Engineer: The target is a bacterial diguanylate cyclase, with this sequence: MTNLKTIIVISKDVVLTSIVDRLLKDSYTIVDFSTIQSSLDYIYSSSPDLMIIDISPDDVFAVTLLNEIKSDPIFGRLPVLAVFDDQFVVYDWDSMLIDDYLRKSCLEVELIATVGLCIHRAERMVEVNPLTRLPGNIAIIKQIQKRLDNNEVFALAYADLDYFKPYNDRYGFSRGDEVLKMIGRLILNTVRQNQAHGSFVGHIGGDDFVFIMDMEYIEKTAGEIIDNFNKIIPTFYDYDDRARGFIESVDREGNKRTFPFIGISIGVAHNRFRKFSHYGEIAEVASEMKKYAKCAGGSCFKIDKRHIESVNQRAL

The starting design is a 66-residue minibinder: MSEENKKILKISNERFQIVVEKMEEVNKMQGFMEKEKLEKEFEFLRKKMFILLDIMFELIIEDDRE

In silico complex, binder last:
């Protein structure tokens, strides 16, 4: 109690509370309640570090109380981990103010890690800023030019989304913004997982992104970004479009057209065998490689593999 | 980055990759699962993905400020 973080568990399911107690009691102080109502005095007086709640979204009274707690400027910082029955389908995620969730069948495998992440996130809570907090064009130019001026060897990658405009036309800009948030997060996380120091990620604008890495990491990183993006992107389409593998729209001339799913094209330039004096020179090579990736059908990367004496004389 | 934060980043990334693998598995079940159930499973996985991506993002941004 005095040295351990406190978790309250709200459930009438004795099997669930037994599993949770067994998994967590060695690391946390656990306090069980049968209803959210019975926990209120404890929450307001003892300030627990996490609530685990076995809740049905159909329980309007319990959801209302949960949302009142979460909306409070003082007590709303209590992280909430919801546990759902496996067969239950959530139709309106916005109606429940929860921080994370699990299915009952996943408790043995996922509970310990998820609890740790919930508590950690709450301890470091900051106000959520707009998705694109990545450095902008001025910072990108400075990062490229500084490395050139210092004679550093690096790879410069330009990335953008294939067929993003047709997606926005089909589904609206709000849905498109979720895709941009996803790809911005994916790029930054992948780059920093592979090279924690000395790398850089920036956002030019729209669906255009930039990253800079040491030569040894760039191909693996680009491949991982594309592979993960391709696995994730189907989830951003409605059922019928996903089943067909394309979307339909009408062009400005009134003709019916089909468009593939969004892809990501990455063009990579580097200065291992060629010296550049100005950021625009290496950026032009990266942009050209990006065009080659698009011409190859998208969802791929192209790296300038031309060597030393012939780079300026051959288009790739 | 602190050792505690490095551990959290590693765990978050491992969980993220599991979610991506589940997304791929569910996509392969197109045609074998009821339409509504399939769509709700994707929504569940997408929301989990963003939770994990946001955790990792905030750790990275915090480290860059230091």
């Amino acid at each position: 109690m005095t040295n351990l973080k406190t978790i309250i568990v709200i459930s009438k399911d004795v099997v669930l509370t037994s599993i949770v107690d067994r998994l967590l009691k060695d690391s946390y102080t656990i306090v069980d309640f049968s209803t959210i109502q019975s926990s209120l005095d404890y929450i307001y007086s003892s300030s627990p570090d996490l609530m685990i709640i076995d809740i049905s979204p159909d329980d309007v009274f319990a959801v209302t109380l949960l949302n009142e707690i979460k909306s409070d400027p003082i007590f709303g910082r209590l992280p909430v981990l919801a546990v759902f029955d496996d067969q239950f389908v959530v139709y309106d995620w916005d109606s429940m103010l929860i921080d994370d969730y699990l299915r009952k069948s996943c408790l043995e495998v996922e509970l310990i890690a998820t609890v740790g992440l919930c508590i950690h996130r709450a301890e470091r809570m900051v106000e959520v800023n707009p998705l694109t907090r990545l450095p902008g064009n001025i910072a990108i130019i400075k990062q490229i030019q500084k490395r050139l001026d210092n004679n550093e060897v690096f790879a410069l990658a330009y990335a953008d989304l294939d067929y993003f405009k047709p997606y926005n036309d089909r589904y609206g800009f709000s849905r498109g913004d979720e895709v941009l948030k996803m790809i911005g997060r994916l790029i930054l996380n992948t780059v920093r997982q592979n090279q924690a120091h000395g790398s850089f990620v920036g956002h030019i604008g729209g669906d255009d992104f930039v990253f800079i890495m040491d030569m040894e990491y760039i191909e693996k990183t680009a491949g991982e970004i594309i592979d993960n993006f391709n696995k994730i992107i189907p989830t951003f389409y409605d059922y019928d479009d996903r089943a067909r593998g394309f979307i339909e729209s009408v062009d400005r001339e009134g003709n019916k057209r089909t468009f593939p799913f969004i892809g990501i094209s990455i063009g990579v330039a580097h200065n291992r065998f060629r010296k550049f004096s100005h950021y625009g020179e290496i950026a032009e090579v990266a942009s050209e490689m990006k065009k080659y990736a698009k011409c190859a059908g998208g969802s791929c990367f192209k790296i300038d593999k031309r060597h030393i004496e012939s780079v300026n004389q051959r288009a790739l | 980055m602190s050792e505690e934060n490095k551990k959290i980043l590693k765990i978050s990334n491992e969980r993220f990759q599991i979610v991506v693998e589940k997304m791929e598995e569910v996509n392969k079940m197109q045609g074998f699962m009821e339409k509504e159930k399939l769509e709700k499973e994707f929504e569940f996985l997408r929301k989990k993905m963003f939770i994990l991506l946001d955790i990792m993002f905030e750790l990275i941004i915090e480290d860059d400020r230091e």

Where does it sit?

Analyst: Every structure and binding effect here is a prediction, and nothing is measured. The binder's two helices, joined by a loop, cover a mostly helical site. The target offers a nonpolar patch of Met182, Leu186, Ile232 and Phe236, bordered by positive residues such as Lys181, Arg185, Arg192 and Lys231. Its Tyr239 lies near the binder's loop, and the starting model also reaches a second target surface around Trp93 and Tyr101.

Engineer: Taking that as the baseline, what about Lys35Tyr with Glu39Met? Both old residues, in helix 2, touch the target's Tyr239, and they form salt bridges with its Asp240 and Arg242, respectively.

Analyst: The mutant ranks far worse, and it cannot be placed reliably on the target. Losing the salt bridges may contribute, but neither change can be blamed separately.

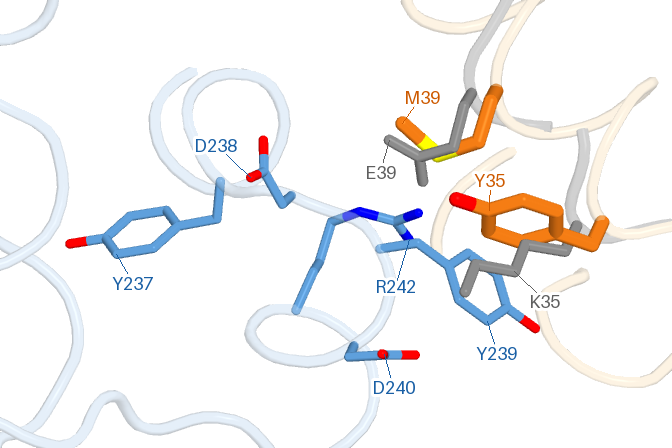
Lys35Tyr and Glu39Met, with old side chains in gray, new ones in orange, and target residues including Tyr239, Asp240 and Arg242 in blue. The close-ups each come from a single predicted structure, whose polar contacts are dashed; the text follows the consensus of the predictions, so the two can differ.

Engineer: And Lys35Glu alone, reversing the charge beside the target's Tyr239 and Asp240?

Analyst: It is predicted to be tolerated, and the baseline stays. Glu35 still touches Tyr239 but faces a like charge in Asp240, which suggests that the original salt bridge is worth little.

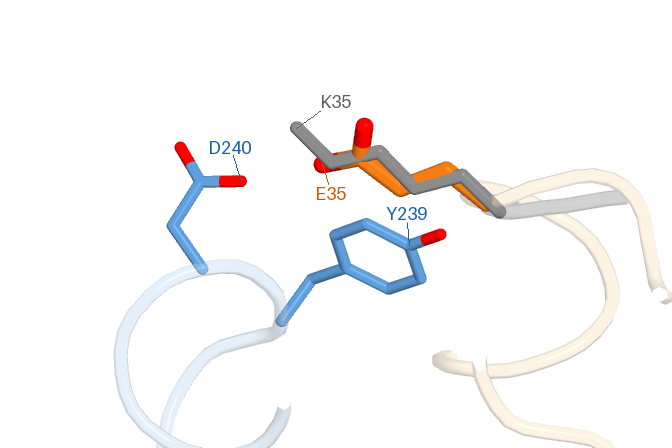
Lys35Glu beside the target's Tyr239 and Asp240.

Engineer: In helix 1, Asn13 rests against the target's Gln193. What does Asn13Arg do?

Analyst: It ranks better and becomes the baseline. Arg13 keeps the Gln193 contact and adds a hydrogen bond to the target's Asn189. Its length and multiple hydrogen-bond donors probably suit this polar edge. Elsewhere, the binder's Arg65 no longer sits near the like charge of the target's Arg133.

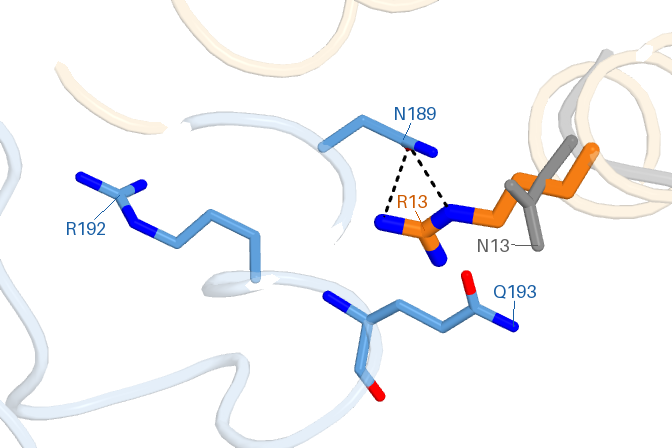
Asn13Arg with the target's Asn189, Arg192 and Gln193.

Engineer: How about Phe50Leu? That helix 2 ring meets the target's Glu178, Lys181, Met182 and Phe236.

Analyst: The predicted effect is neutral, so Phe50 stays. Leucine reaches only Met182, and the binder's Asp54 loses its salt bridge to Lys181. A smaller nonpolar contact may be enough here.

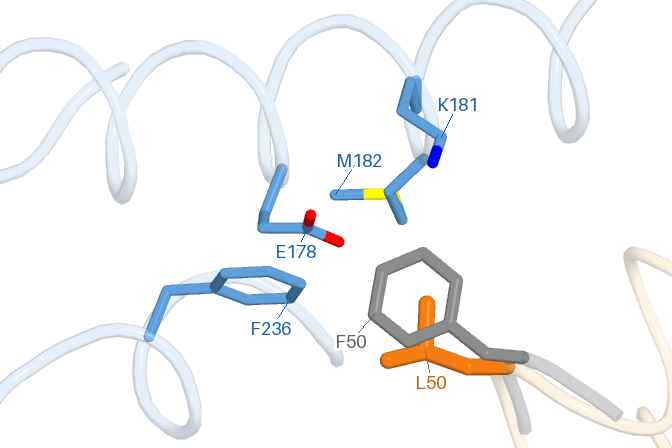
Phe50Leu among the target's Glu178, Lys181, Met182 and Phe236.

Engineer: What if Lys35Glu comes with Phe44Tyr? Lys35 touches the target's Tyr239, while Phe44, in helix 2, lies among its Phe84, Trp93, Tyr101 and Arg103.

Analyst: The pair ranks about level and is not kept. Glu35 again touches Tyr239 near Asp240. Tyr44 loses Phe84 but retains the other contacts and a backbone hydrogen bond to Tyr101, so one aromatic ring seems able to replace the other.

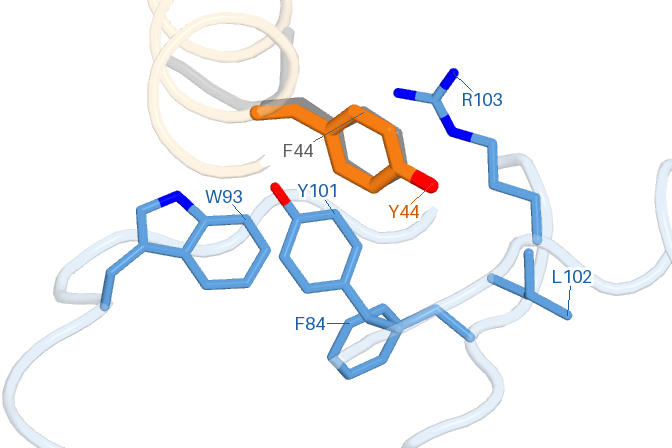
Phe44Tyr with the target's Phe84, Trp93, Tyr101 and Arg103.

Engineer: And Lys35Glu with Met56Ile? The lysine lies against the target's Tyr239, and the methionine, farther along helix 2, against its Asn189.

Analyst: This is a predicted gain, and both changes enter the baseline. Each position keeps its partner, with Glu35 near the target's Asp240, so the contacts offer no clear explanation. The earlier neutrality of Lys35Glu points toward the more rigid isoleucine, although the changes may act together.

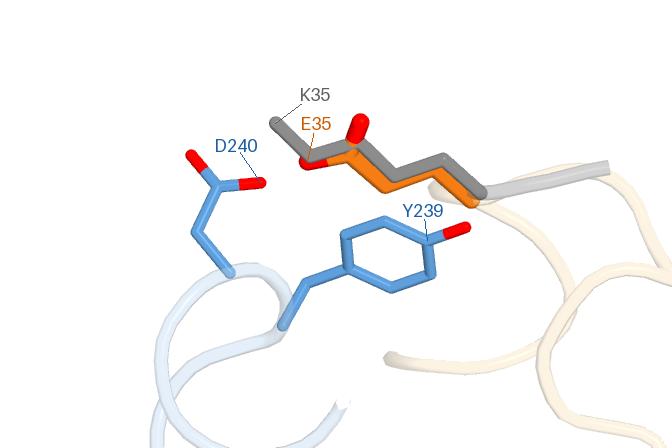
Lys35Glu near the target's Tyr239 and Asp240.

Engineer: Glu39Asp shortens the side chain that touches the target's Tyr239 and pairs with its Arg242. How does it fare?

Analyst: It is equivalent by the score, and Glu39 remains. Aspartate preserves both interactions, so either length of acidic side chain appears to fit.

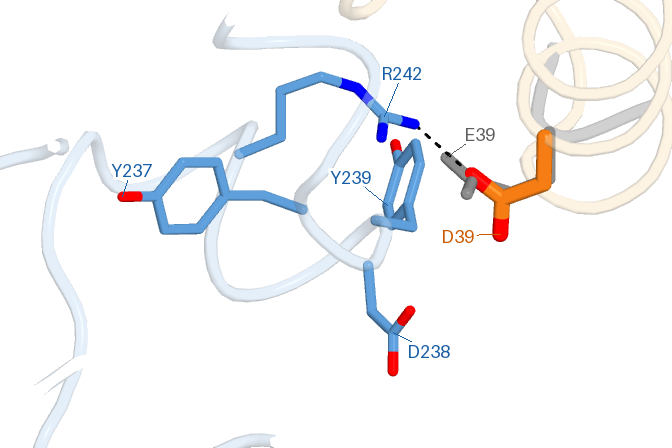
Glu39Asp beside the target's Tyr239 and Arg242.

Engineer: The loop's Gly31 only grazes the target's Tyr239. What happens with Gly31Trp?

Analyst: The ranking hardly moves, and glycine stays. Tryptophan finds no lasting partner, while the binder's Gln30 loses contact with the target's Tyr239 and Ala243. The ring presumably lies outside the interface.

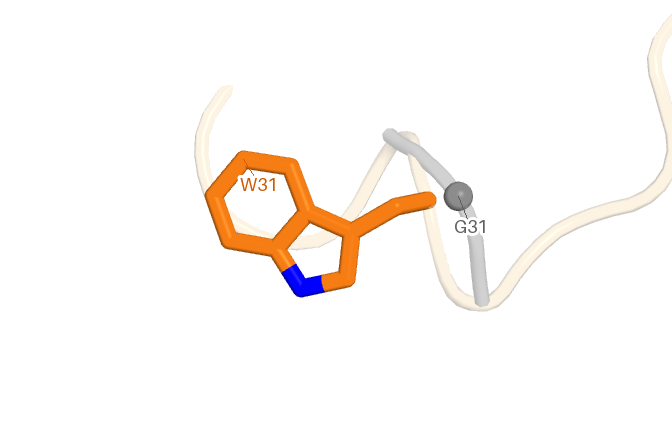
Gly31Trp, with no target residue close enough to be drawn.

Engineer: What about Arg13Phe with Phe44Leu? Arg13 engages the target's Asn189 and Gln193, and Phe44 its Phe84, Trp93, Tyr101 and Arg103.

Analyst: Together they are predicted to be very damaging. Phe13 touches both of arginine's partners but cannot make its hydrogen bond. Leu44 keeps Trp93 and Tyr101 while losing Phe84 and Arg103. Either the missing donor or the missing ring at 44 could be responsible, or both.

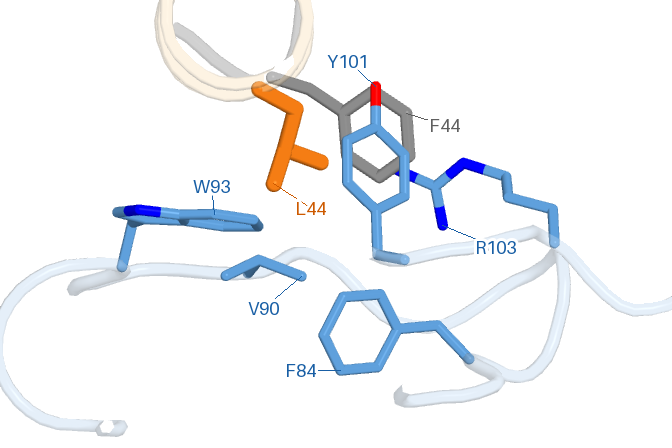
Phe44Leu among the target's Phe84, Trp93, Tyr101 and Arg103.

Engineer: Phe57, in helix 2, lies against the target's Arg133, Arg185 and Leu188. How does Phe57Met compare?

Analyst: It is inferior by the score. Methionine reaches the same residues, though the binder's Asp54 loses its salt bridge to the target's Lys181. A flat aromatic face probably suits the arginines better than a flexible chain does.

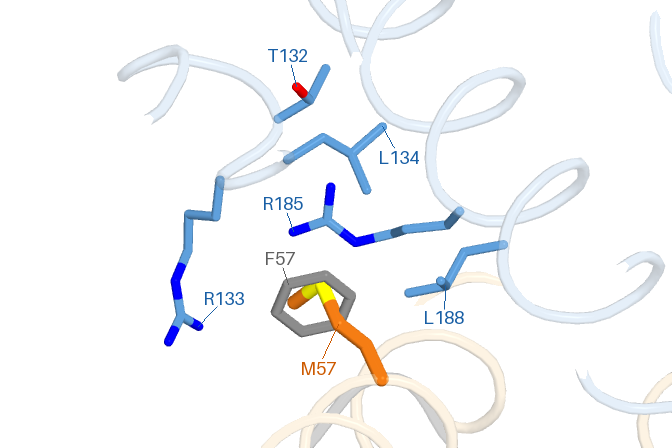
Phe57Met with the target's Arg133, Arg185 and Leu188.

Engineer: Arg13Asn with Glu35Lys restores two starting residues. Arg13 currently contacts the target's Asn189 and Gln193, and Glu35 touches its Tyr239 near Asp240. What follows?

Analyst: A large predicted loss. Yet Asn13 keeps both contacts, including the hydrogen bond, and Lys35 regains its salt bridge, so the contacts do not account for it. The result fits the earlier preference for Arg13, but suggests that the hydrogen bond alone is not the reason.

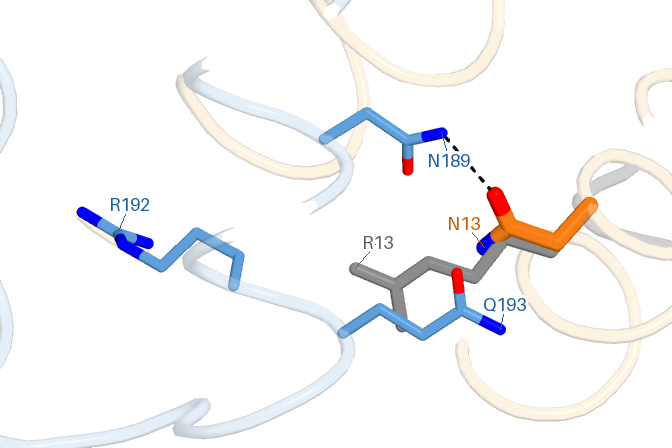
Arg13Asn beside the target's Asn189, Arg192 and Gln193.

Engineer: And Lys40Arg? This helix 2 lysine runs along the target's Val89, Val90 and Tyr91, hydrogen bonding to the Tyr91 backbone.

Analyst: The change is predicted to be tolerated, but is not carried forward. Arg40 makes no persistent target contact, implying that the lysine's interactions contribute little.

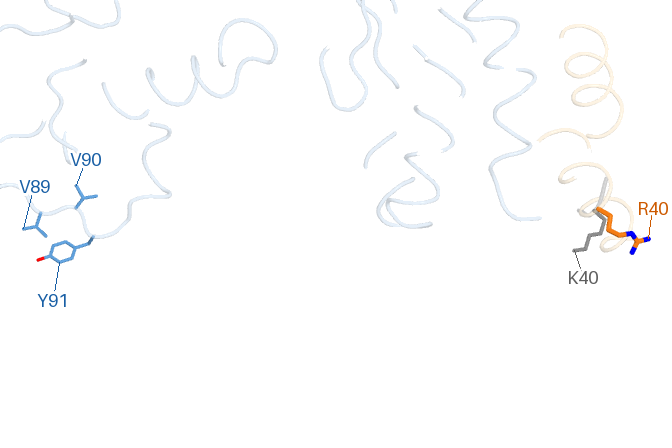
Lys40Arg with the target's Val89, Val90 and Tyr91.

Engineer: Met23, in helix 1, sits against the target's Ile232 and Thr235. What is the effect of Met23Asp?

Analyst: The predicted effect is strongly negative. Asp23 only brushes those residues and the target's Lys231, and the binder shifts. Its Met49 loses the target's Phe236, while its Phe50 and Asp54 lose Lys181. A short, charged group is costly to remove from water and probably cannot replace methionine on this nonpolar surface.

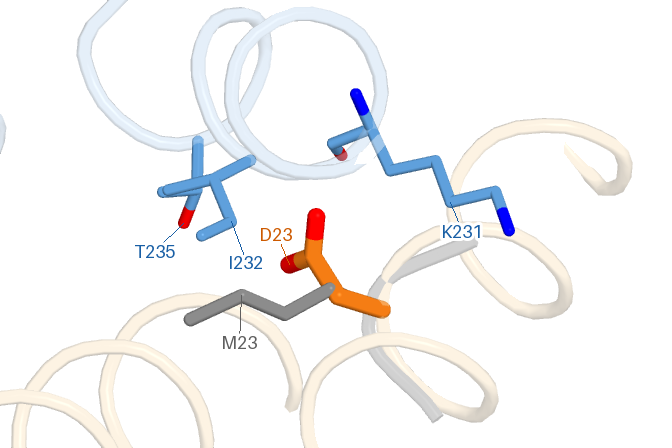
Met23Asp near the target's Lys231, Ile232 and Thr235.

Engineer: What about Ile60Gln, late in helix 2, where isoleucine contacts the target's Leu188 and Arg192?

Analyst: That mutant ranks worse. Glutamine retains Arg192 but loses Leu188, likely because a polar amide is a poor partner for leucine.

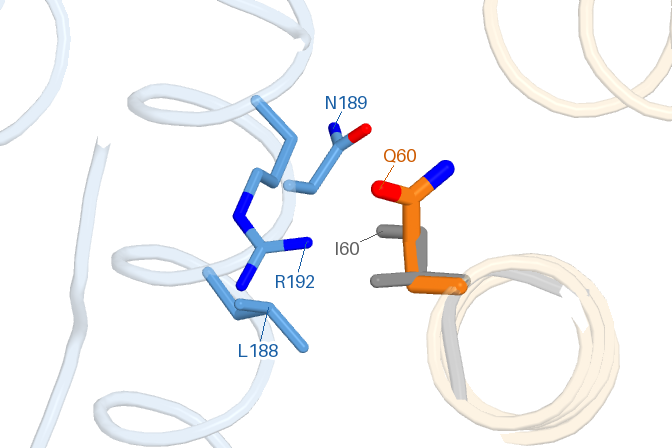
Ile60Gln with the target's Leu188, Asn189 and Arg192.

Engineer: How do Arg13Glu and Met23Gln do together? The arginine meets the target's Asn189 and Gln193, and the methionine its Ile232 and Thr235.

Analyst: They are far inferior by the score. Glu13 keeps Gln193 without the hydrogen bond to Asn189, and Gln23 keeps Thr235 without Ile232. Both losses plausibly matter, but their shares cannot be separated.

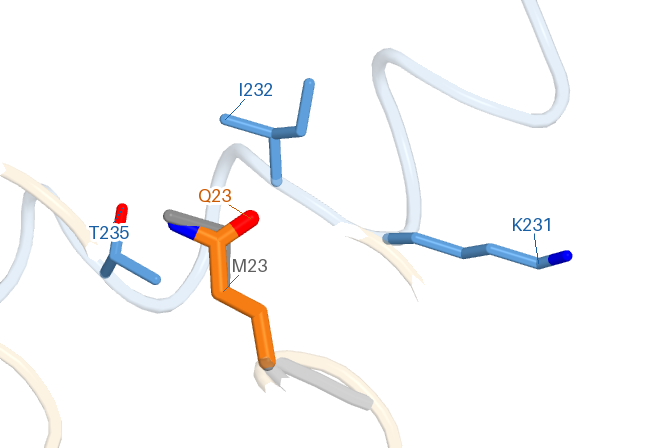
Met23Gln beside the target's Lys231, Ile232 and Thr235.

Engineer: And Lys22Arg with Leu38Met? Lys22, in helix 1, has no stable target partner, while Leu38, in helix 2, touches the target's Tyr239.

Analyst: The pair is predicted to be advantageous and joins the baseline. Arg22 also lacks a stable partner, and Met38 still touches Tyr239. Methionine may adapt better to the ring, or arginine may support the helix, but the contacts do not settle it.

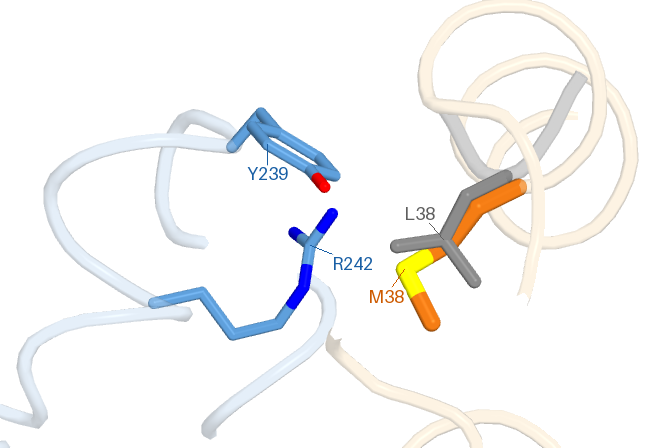
Leu38Met with the target's Tyr239 and Arg242.

Engineer: What does Ile56Ser do, where isoleucine leans on the target's Asn189?

Analyst: It ranks far worse, so Ile56 stays. Serine scarcely reaches Asn189, and new contacts elsewhere, with the target's Val89, Leu117 and His120, do not compensate. This position seems to need nonpolar bulk, which both methionine and isoleucine supply.

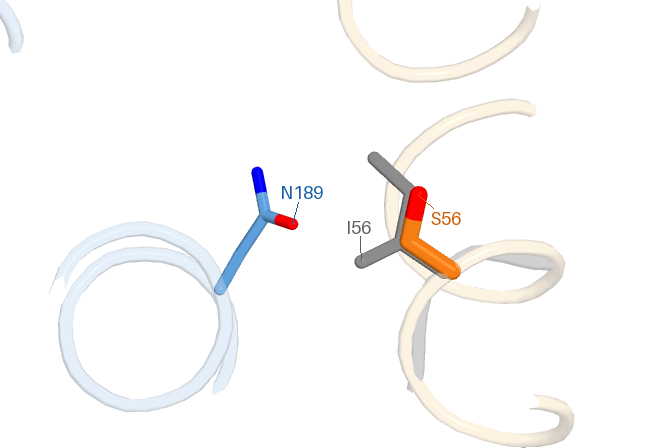
Ile56Ser near the target's Asn189, with the old binder laid onto the new pose.

Engineer: Which design comes out best overall?

Analyst: The one carrying Asn13Arg, Lys22Arg, Lys35Glu, Leu38Met and Met56Ile. It ranks far better than the start, and its interface is predicted with confidence. Its sequence is: MSEENKKILKISRERFQIVVERMEEVNKMQGFMEEEKMEKEFEFLRKKMFILLDIIFELIIEDDRE

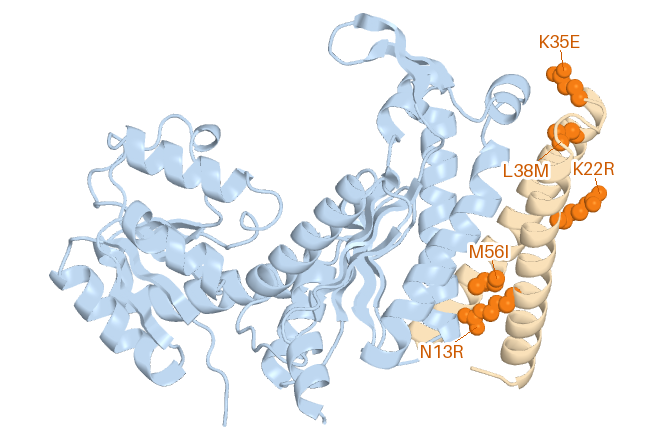
The final complex, with the target in pale blue, the binder in pale orange, and side chains that differ from the start as orange spheres.

Engineer: So what does this target want from a binder?

Analyst: The predictions favor a nonpolar core with polar and charged edges. The clearest preferences are methionine at binder position 23 against the target's Ile232, nonpolar bulk at 56 against Asn189, an aromatic ring at 57 beside Arg133 and Arg185, and isoleucine at 60 against Leu188. The binder's Phe16 and Met49 also cover the nonpolar patch, and its Glu24, Asp54, Glu58 and Asp64 pair with the positive border, though no mutant tests these.

At the edges, the predictions favor arginine at 13, and the binder's Met38 and an acid at 39 fit beside the target's Tyr239, though Met38 is only tested alongside Arg22. There is latitude for tryptophan at 31, either charge at 35, arginine at 40, tyrosine at 44 and leucine at 50. The second surface around the target's Trp93 is absent from the final interface, making it a doubtful anchor.

The predictions argue against polar or charged replacements like those tried at 23, 56 and 60, giving up the ring at 57, and removing the charges at 35 and 39 together.